# A nanobody for prefoldin subunit alpha

The target is prefoldin subunit alpha from Nanoarchaeota: MEIDYNSLLEEYNAIVNKISELKLIKKILNEFVSQEENFVNIGGMILAKVKILDDKKFLVNVGNRVFIEKNKEEIIKTIDKNIEQLEKKREELENLLRPNQ

The starting nanobody, numbered sequentially like the target: QVQLVESGGGLVQAGGSLRLSCAASGSISSLNLWGWYRQAPGKQRELVAAIYGNGKTEYADSVKGRFTISRDNAKNTVYLQMNSLKPGDTAVYYCNLFQIGDGKAYLYWGQGTQVTVSS

Here is the predicted structure of the unmutated complex.
């Protein structure tokens, strides 16, 4: 079996980047709150005033452009599971490189 | 940043032996994977041998039983012992280093050393 160093490089860095992305999403989700005045960016230089209607339930893309309603707790549980699986894969790759103890 | 320098190449008769060395300068992570590749004229670069941080080795079928990869961590150096050389082993030999440091993966290549096996 031949080692593909470029694929290994890309895989490891993609795993690390995805873990960071998921952790950021979780942080943003936990900080997301309804309030009377919120502003969203529409084109970089223009803020539009909005009201967040619901900070408890969200539409989540579950693949093939299908969106399902989930509450914040359900989404965080899924994110945590995905992070755990990615961390396991990262550790498996690192263990291949780790010296004997 | 890491720089890799190969040495030990040269001209040898079929059936002879050579030992290649590849020394790394710079910061080497404990999470690393060394490799030797070769490229003959008009051909794609191919993996010859690899050694993982845990000591596991892998070899191309064409060199199994004839080539041995080893390393000396104290010297940040990897070796390729090439025995029973054949004209088909003629190529430029490159070492490479894959390592993980500070949560990021890196891949480095040396400039290569020529090995020529005459019949």
């Amino acid at each position: 079996m031949e080692i593909d160093y470029n694929s290994l490089l890309e895989e490891y860095n993609a795993i690390v980047n995805k873990i960071s992305e998921l952790k950021l999403i979780k942080k943003i989700l936990n900080e997301f709150v309804s309030q009377e005045e919120n502003f969203v960016n529409i084109g970089g230089m223009i803020l539009a005033k909005v009201k967040i209607l619901d900070d408890k339930k969200f539409l989540v893309n579950v693949g093939n452009r299908v969106f399902i309603e989930k509450n914040k707790e359900e989404i965080i549980k899924t994110i945590d599971k995905n992070i755990e699986q990615l961390e396991k894969k990262r550790e498996e790759l690192e263990n291949l490189l780790r010296p004997n103890q | 940043q890491v720089q890799l320098v190969e040495s030990g190449g040269g001209l040898v008769q079929a059936g002879g032996s050579l030992r290649l060395s590849c020394a790394a300068s710079g910061s080497i992570s404990s999470l690393n994977l060394w490799g030797w590749y070769r490229q003959a004229p008009g051909k794609q670069r191919e993996l010859v041998a690899a050694i993982y941080g845990n000591g596991k080795t892998e070899y191309a079928d064409s060199v199994k039983g004839r080539f041995t990869i080893s390393r000396d961590n104290a010297k940040n150096t990897v070796y390729l012992q090439m025995n029973s050389l054949k004209p088909g082993d003629t190529a430029v030999y490159y070492c490479n280093l894959f390592q993980i440091g500070d949560g990021k993966a890196y891949l480095y290549w040396g400039q290569g050393t020529q090995v020529t096996v005459s019949s």

Every structure and outcome here is a computed view of the interface, and none is a lab measurement.

## The loops facing target Y5 and L97

Q: Binder L33 rests on target Y5, and binder Y52 on target I3 and L96. Is L33F+Y52V an upgrade over the starting design?

A: No, it's a predicted downgrade. No reliable pose emerges, so the cause is unclear.

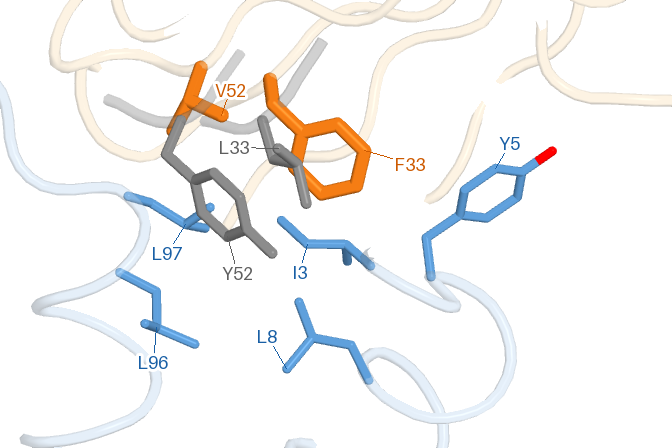
L33F+Y52V near target I3, Y5 and L96, with old side chains gray, new ones orange and target residues blue. Dashes in these pictures mark polar contacts in a single prediction; some don't hold up in repeat predictions, and the text doesn't count them.

Q: Binder N32 grazes target L97, while binder N54 hydrogen-bonds to target R98 and N100. Does N32F+N54K make a better or a worse binder?

A: A worse one, as modelled. F32 still only grazes, and K54 keeps just the bond to target R98. Losing the other bond, plus packing on target I3 and P99, may explain the drop.

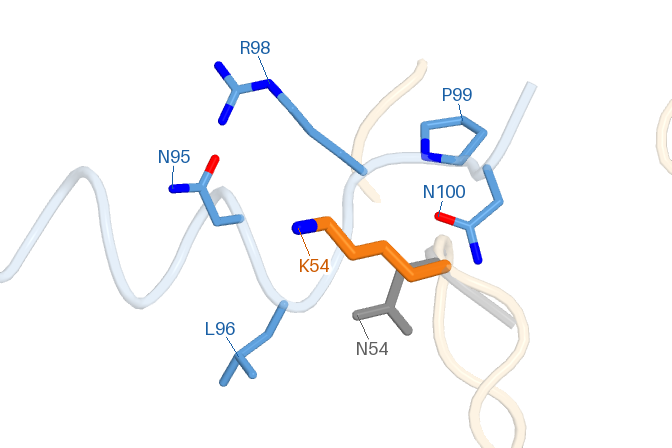
N54K beside target R98, P99 and N100.

Q: Binder W34's backbone bonds to target Y5, and binder I100 lies against target Y12 and L97. Does W34F+I100Y strengthen the hold?

A: No, predicted binding gets much weaker. The mutant has no dependable placement, and either substitution could be responsible.

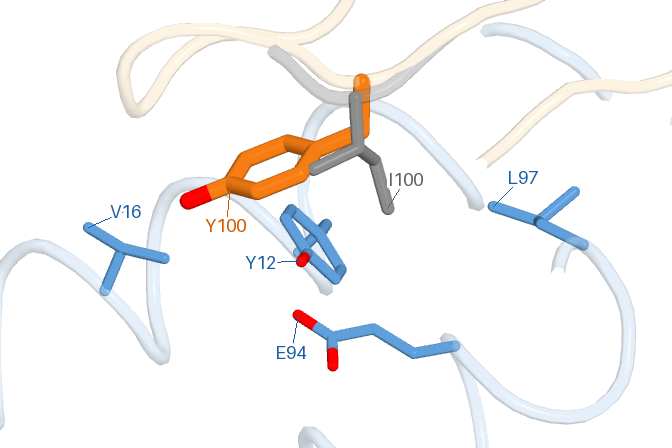
I100Y near target Y12 and L97.

Q: Binder L33 and W34 meet target Y5, binder I100 and A105 meet target Y12, and A105 also bonds to target N13. Could L33K+W34A+I100W+A105N cost some grip?

A: Yes, the computed grip loosens sharply, leaving the pose uncertain. Burying lysine's charge is one possible cost among several.

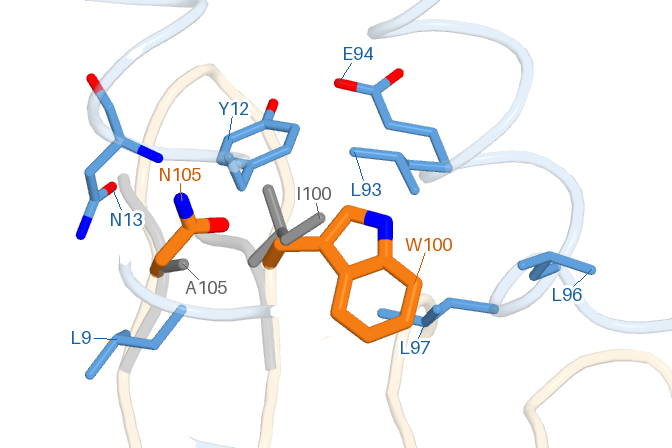
A105N+I100W overlaid on the earlier pose, near target Y12, N13 and L97.

Q: Binder N32 brushes target L97, and binder K104 brushes target Y12 and N13. Where does N32R+K104R belong: stronger, weaker or unchanged?

A: Stronger by prediction, and it becomes the incumbent. R32 remains peripheral, but R104 packs against target N13 and hydrogen-bonds to target N17. Binder L33 gains target L97, and binder G53 gains a backbone bond to target L96. Arginine's long reach and hydrogen-bond donors plausibly suit the asparagines, though neither substitution is tested alone.

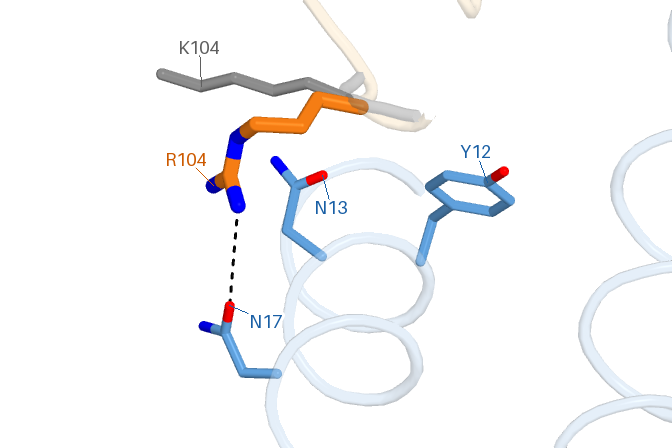
K104R beside target Y12, N13 and N17.

## The hydrophobic patch and the backbone beside it

Q: Binder L33 now touches target I3, Y5 and L97, while binder Y106 skims target L9. Is L33Y+Y106F an upgrade over the incumbent?

A: No, it's a steep predicted downgrade, without a trustworthy pose. Tyrosine may be too bulky for the leucine's space.

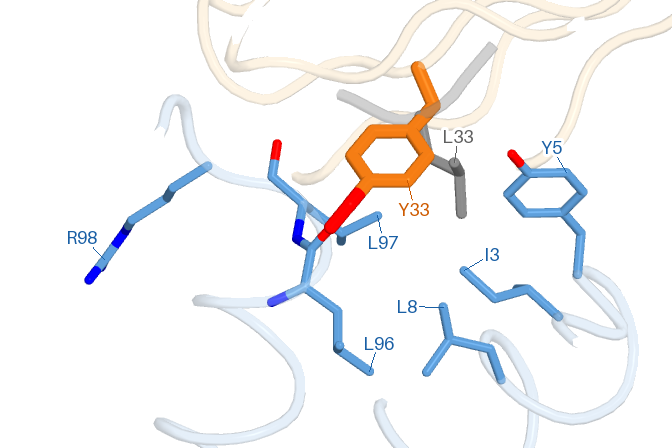
L33Y among target I3, Y5 and L97.

Q: Binder W34 and N96 contact target Y5, binder N54 bonds to target R98 and N100, and binder I100 meets target Y12, E94 and L97. Is W34T+N54G+N96M+I100E better or worse?

A: Far worse, as computed, with no clear placement. Glutamate near the acidic target E94 could contribute, but four substitutions blur the cause.

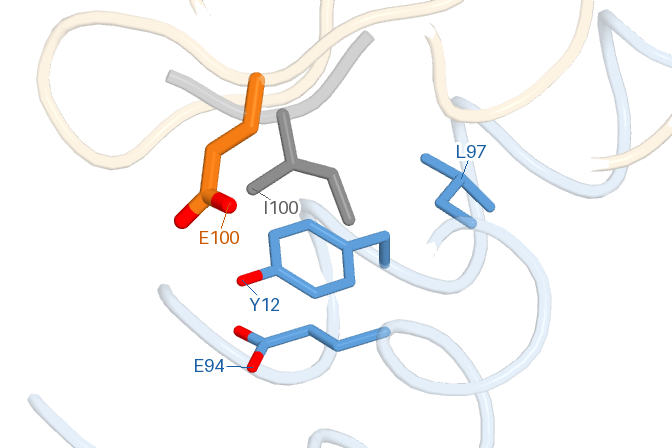
I100E overlaid on the earlier pose, near target Y12, E94 and L97.

Q: Binder G53 shares a backbone bond with target L96, and binder F98 sits among target Y5, L8, L9 and L97. Does G53L+F98Y strengthen binding?

A: No, predicted binding weakens greatly and the pose is unresolved. Leucine might crowd the paired backbones, or tyrosine's hydroxyl might fit poorly in greasy surroundings.

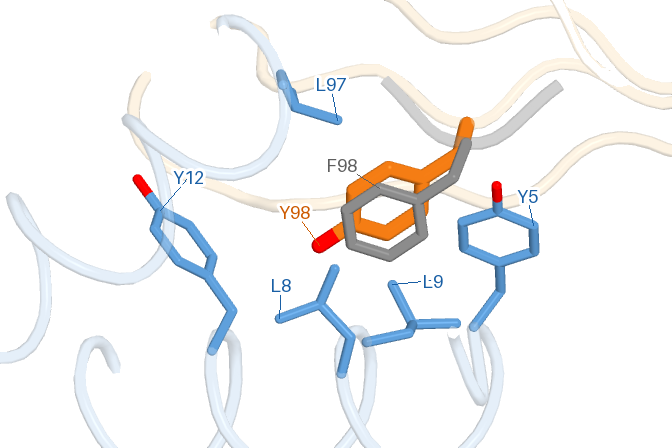
F98Y among target Y5, L8, L9 and L97.

Q: Binder G53 bonds to target L96, and binder R104 engages target N13 and N17. Could G53E+R104H cost some grip?

A: Yes, the modelled grip loosens. E53 bonds to target L97 instead, and H104 trades the asparagines for target V16. Binder W34 and N54 lose their hydrogen bonds, which new contacts from binder Y37 and Y52 apparently cannot offset.

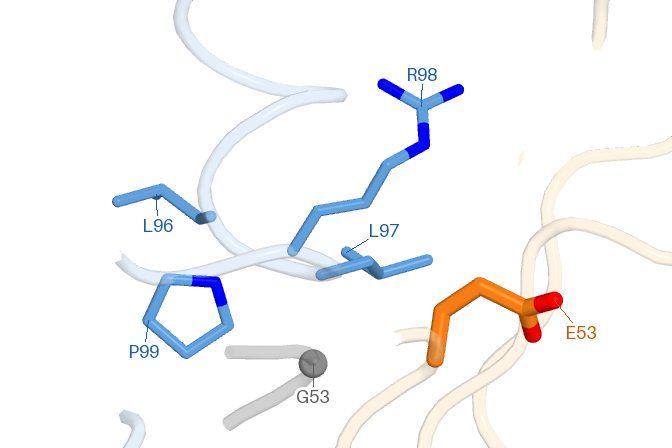
G53E beside target L96, L97 and R98.

Q: Binder L31 touches target L97 and R98, binder Y52 target I3 and L96, binder I100 target Y12, E94 and L97, and binder L107 target Y5. Is L31N+Y52F+I100L+L107F stronger, weaker or unchanged?

A: Much weaker by prediction. No convincing pose results, perhaps because four packing contacts are reshaped at once.

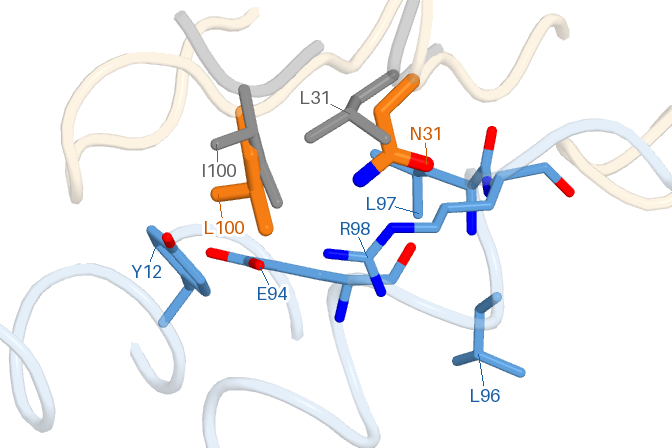
L31N+I100L overlaid on the earlier pose, near target Y12, L97 and R98.

## CDR3 and the target helices

Q: Binder F98 touches target Y5, L8, L9 and L97, and binder I100 touches target Y12, E94 and L97. Binder T57 and G101 make no lasting contact. Is T57I+F98L+I100V+G101E an upgrade?

A: Yes, it's a predicted upgrade and the new incumbent. L98 keeps the same partners, V100 keeps only target Y12, and I57 and E101 stay uninvolved. Binder R32 and N54 gain backbone bonds to target L97 and L96, respectively. Smaller hydrophobic side chains may let the backbones settle closer, though the credit cannot be divided.

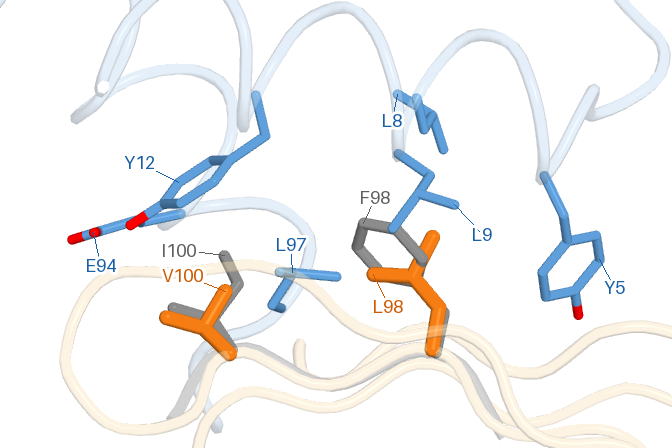
F98L+I100V near target Y5, L9, Y12 and L97.

Q: Binder L31 leans on target E94, L97 and R98, and binder N96 on target Y5. Does L31V+N96Y make a better or a worse binder?

A: A far worse one, as modelled, with uncertain placement. Valine may fall short, or the new ring may crowd target Y5.

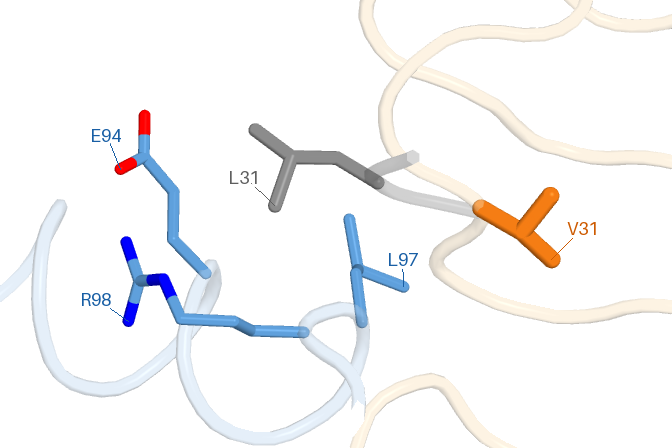
L31V overlaid on the earlier pose, near target E94, L97 and R98.

## Around target I3 and Y5

Q: Binder L33 and W34 contact target Y5, binder Y52 covers target I3 and L96, and binder R104 bonds to target N17. Does L33W+W34R+Y52G+R104K strengthen the hold?

A: No, computed binding falls steeply and no firm pose appears. Extra bulk at binder position 33 and the missing ring at 52 are both suspects.

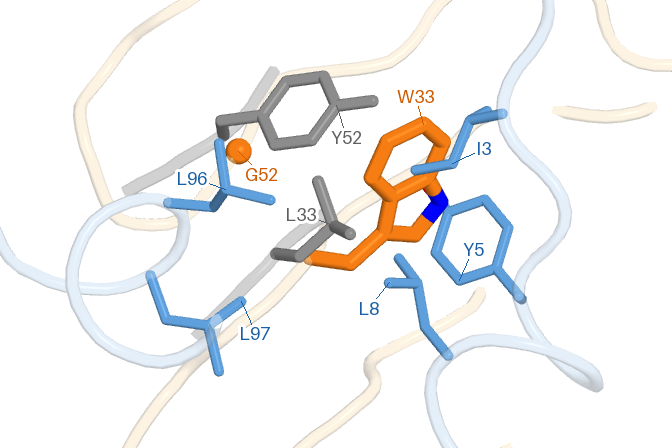
L33W+Y52G overlaid on the earlier pose, near target I3, Y5 and L96.

Q: Binder S30 skims target L97 through P99, binder E58 bonds to target I3's backbone, and binder L98 and V100 cover the target helix from Y5 to Y12. Could S30R+E58K+L98F+V100I cost some grip?

A: Yes, the predicted grip loosens. K58 leaves target I3 for M1, and although F98 and I100 still pack, binder W34 and G35 lose their bonds to target Y5. Either the charge reversal or the restored bulk could be shifting the fit.

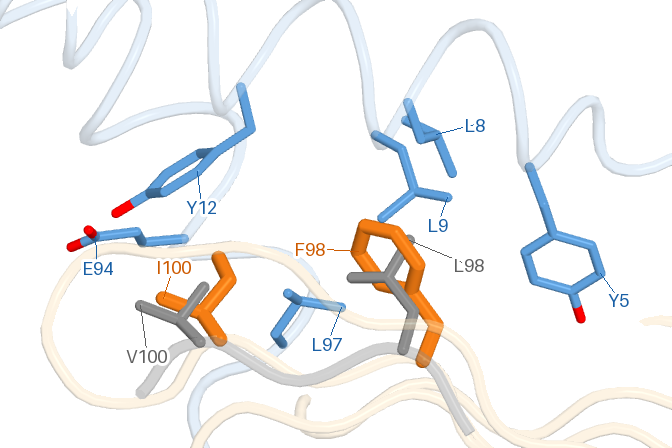
L98F+V100I near target Y5, Y12 and L97.

Q: Binder L33 touches target I3, Y5 and L97, and binder G53 bonds to target L96. Where does L33V+G53V belong: stronger, weaker or unchanged?

A: Much weaker, as computed, with no credible pose. Every mutant replacing G53 has lost ground, suggesting that this spot needs glycine's small size or flexibility.

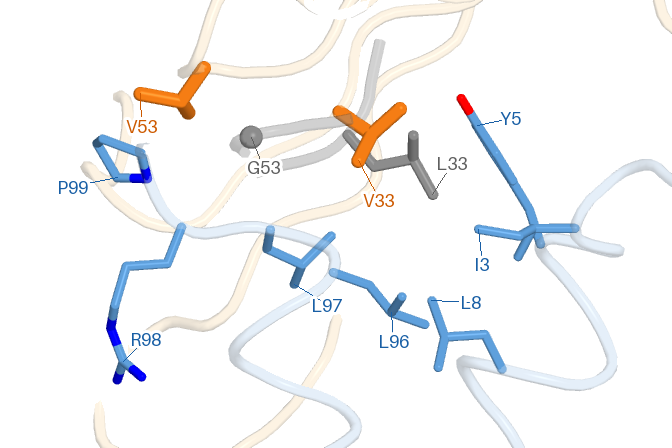
G53V+L33V near target Y5, L96 and L97.

Q: Binder L33 has those same contacts, and binder G103 grazes target Y12 and V16. Is L33V+G103R an upgrade?

A: No, it's a predicted sideways move, so the incumbent stays. V33 loses target I3 but keeps target L97 and Y5, adding a backbone bond to the latter. R103 forms a salt bridge with target E87, perhaps offset by the nearby positive charges of target K23 and R90. Valine seems tolerable here, which points to G53V in the previous mutant.

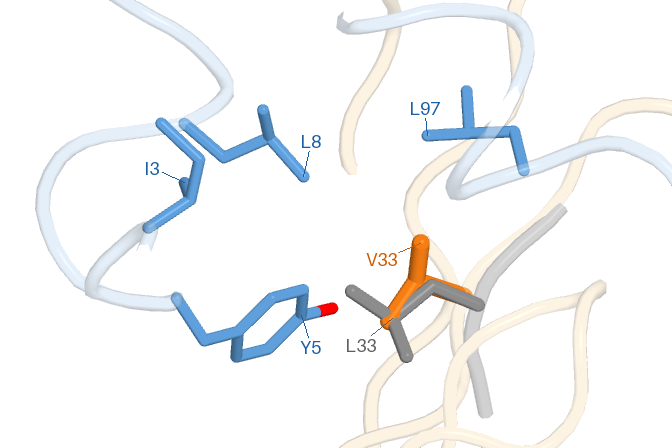
L33V near target I3, Y5 and L97.

Q: Binder W34's backbone bonds to target Y5, which also rests against binder N96. Does W34L+N96D make a better or a worse binder?

A: A far worse one by prediction, lacking a reliable pose. Aspartate may bury a charge, or tryptophan may be needed to support its loop.

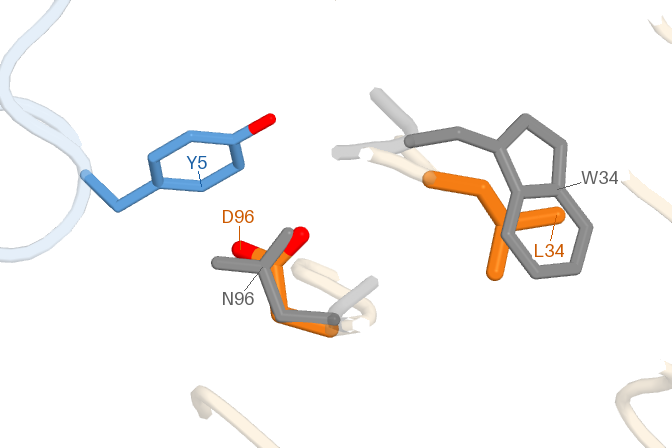
N96D+W34L overlaid on the earlier pose, beside target Y5.

## What this target wants

The best design carries N32R+T57I+F98L+I100V+G101E+K104R. It is predicted to bind far better than the start, with moderate confidence in its interface.

Its sequence: QVQLVESGGGLVQAGGSLRLSCAASGSISSLRLWGWYRQAPGKQRELVAAIYGNGKIEYADSVKGRFTISRDNAKNTVYLQMNSLKPGDTAVYYCNLLQVEDGRAYLYWGQGTQVTVSS

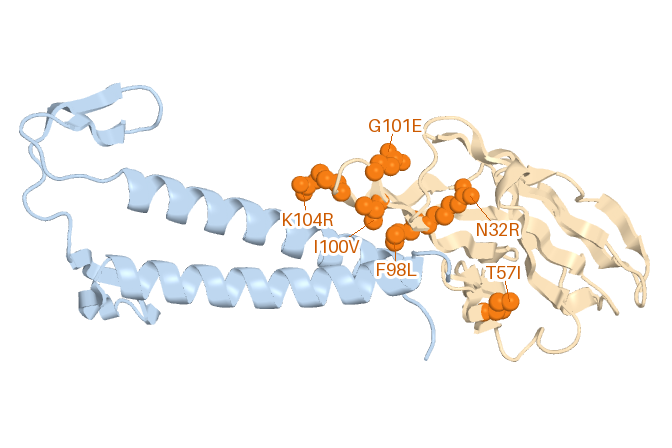
The final complex, with the target pale blue, the binder pale orange and changed side chains as orange spheres.

The predictions favor enclosing target Y5 with binder L33, Y37, N96, L98 and L107, while the backbones of binder W34 and G35 hydrogen-bond to it. Modest aliphatic side chains at binder positions 33, 98 and 100 appear to suit the hydrophobic surface, flanked by binder L31 and Y52.

They also favor backbone bonds from binder R32, G53 and N54 to target L96 through R98. At the edges, binder E58 bonds to target I3's backbone, and binder R104 reaches target N17.

They disfavor mutants with aromatics at binder position 33, or with replacements of binder L31, W34, Y52, G53, N54 or N96. Those substitutions always come alongside others, so each warning is an inference.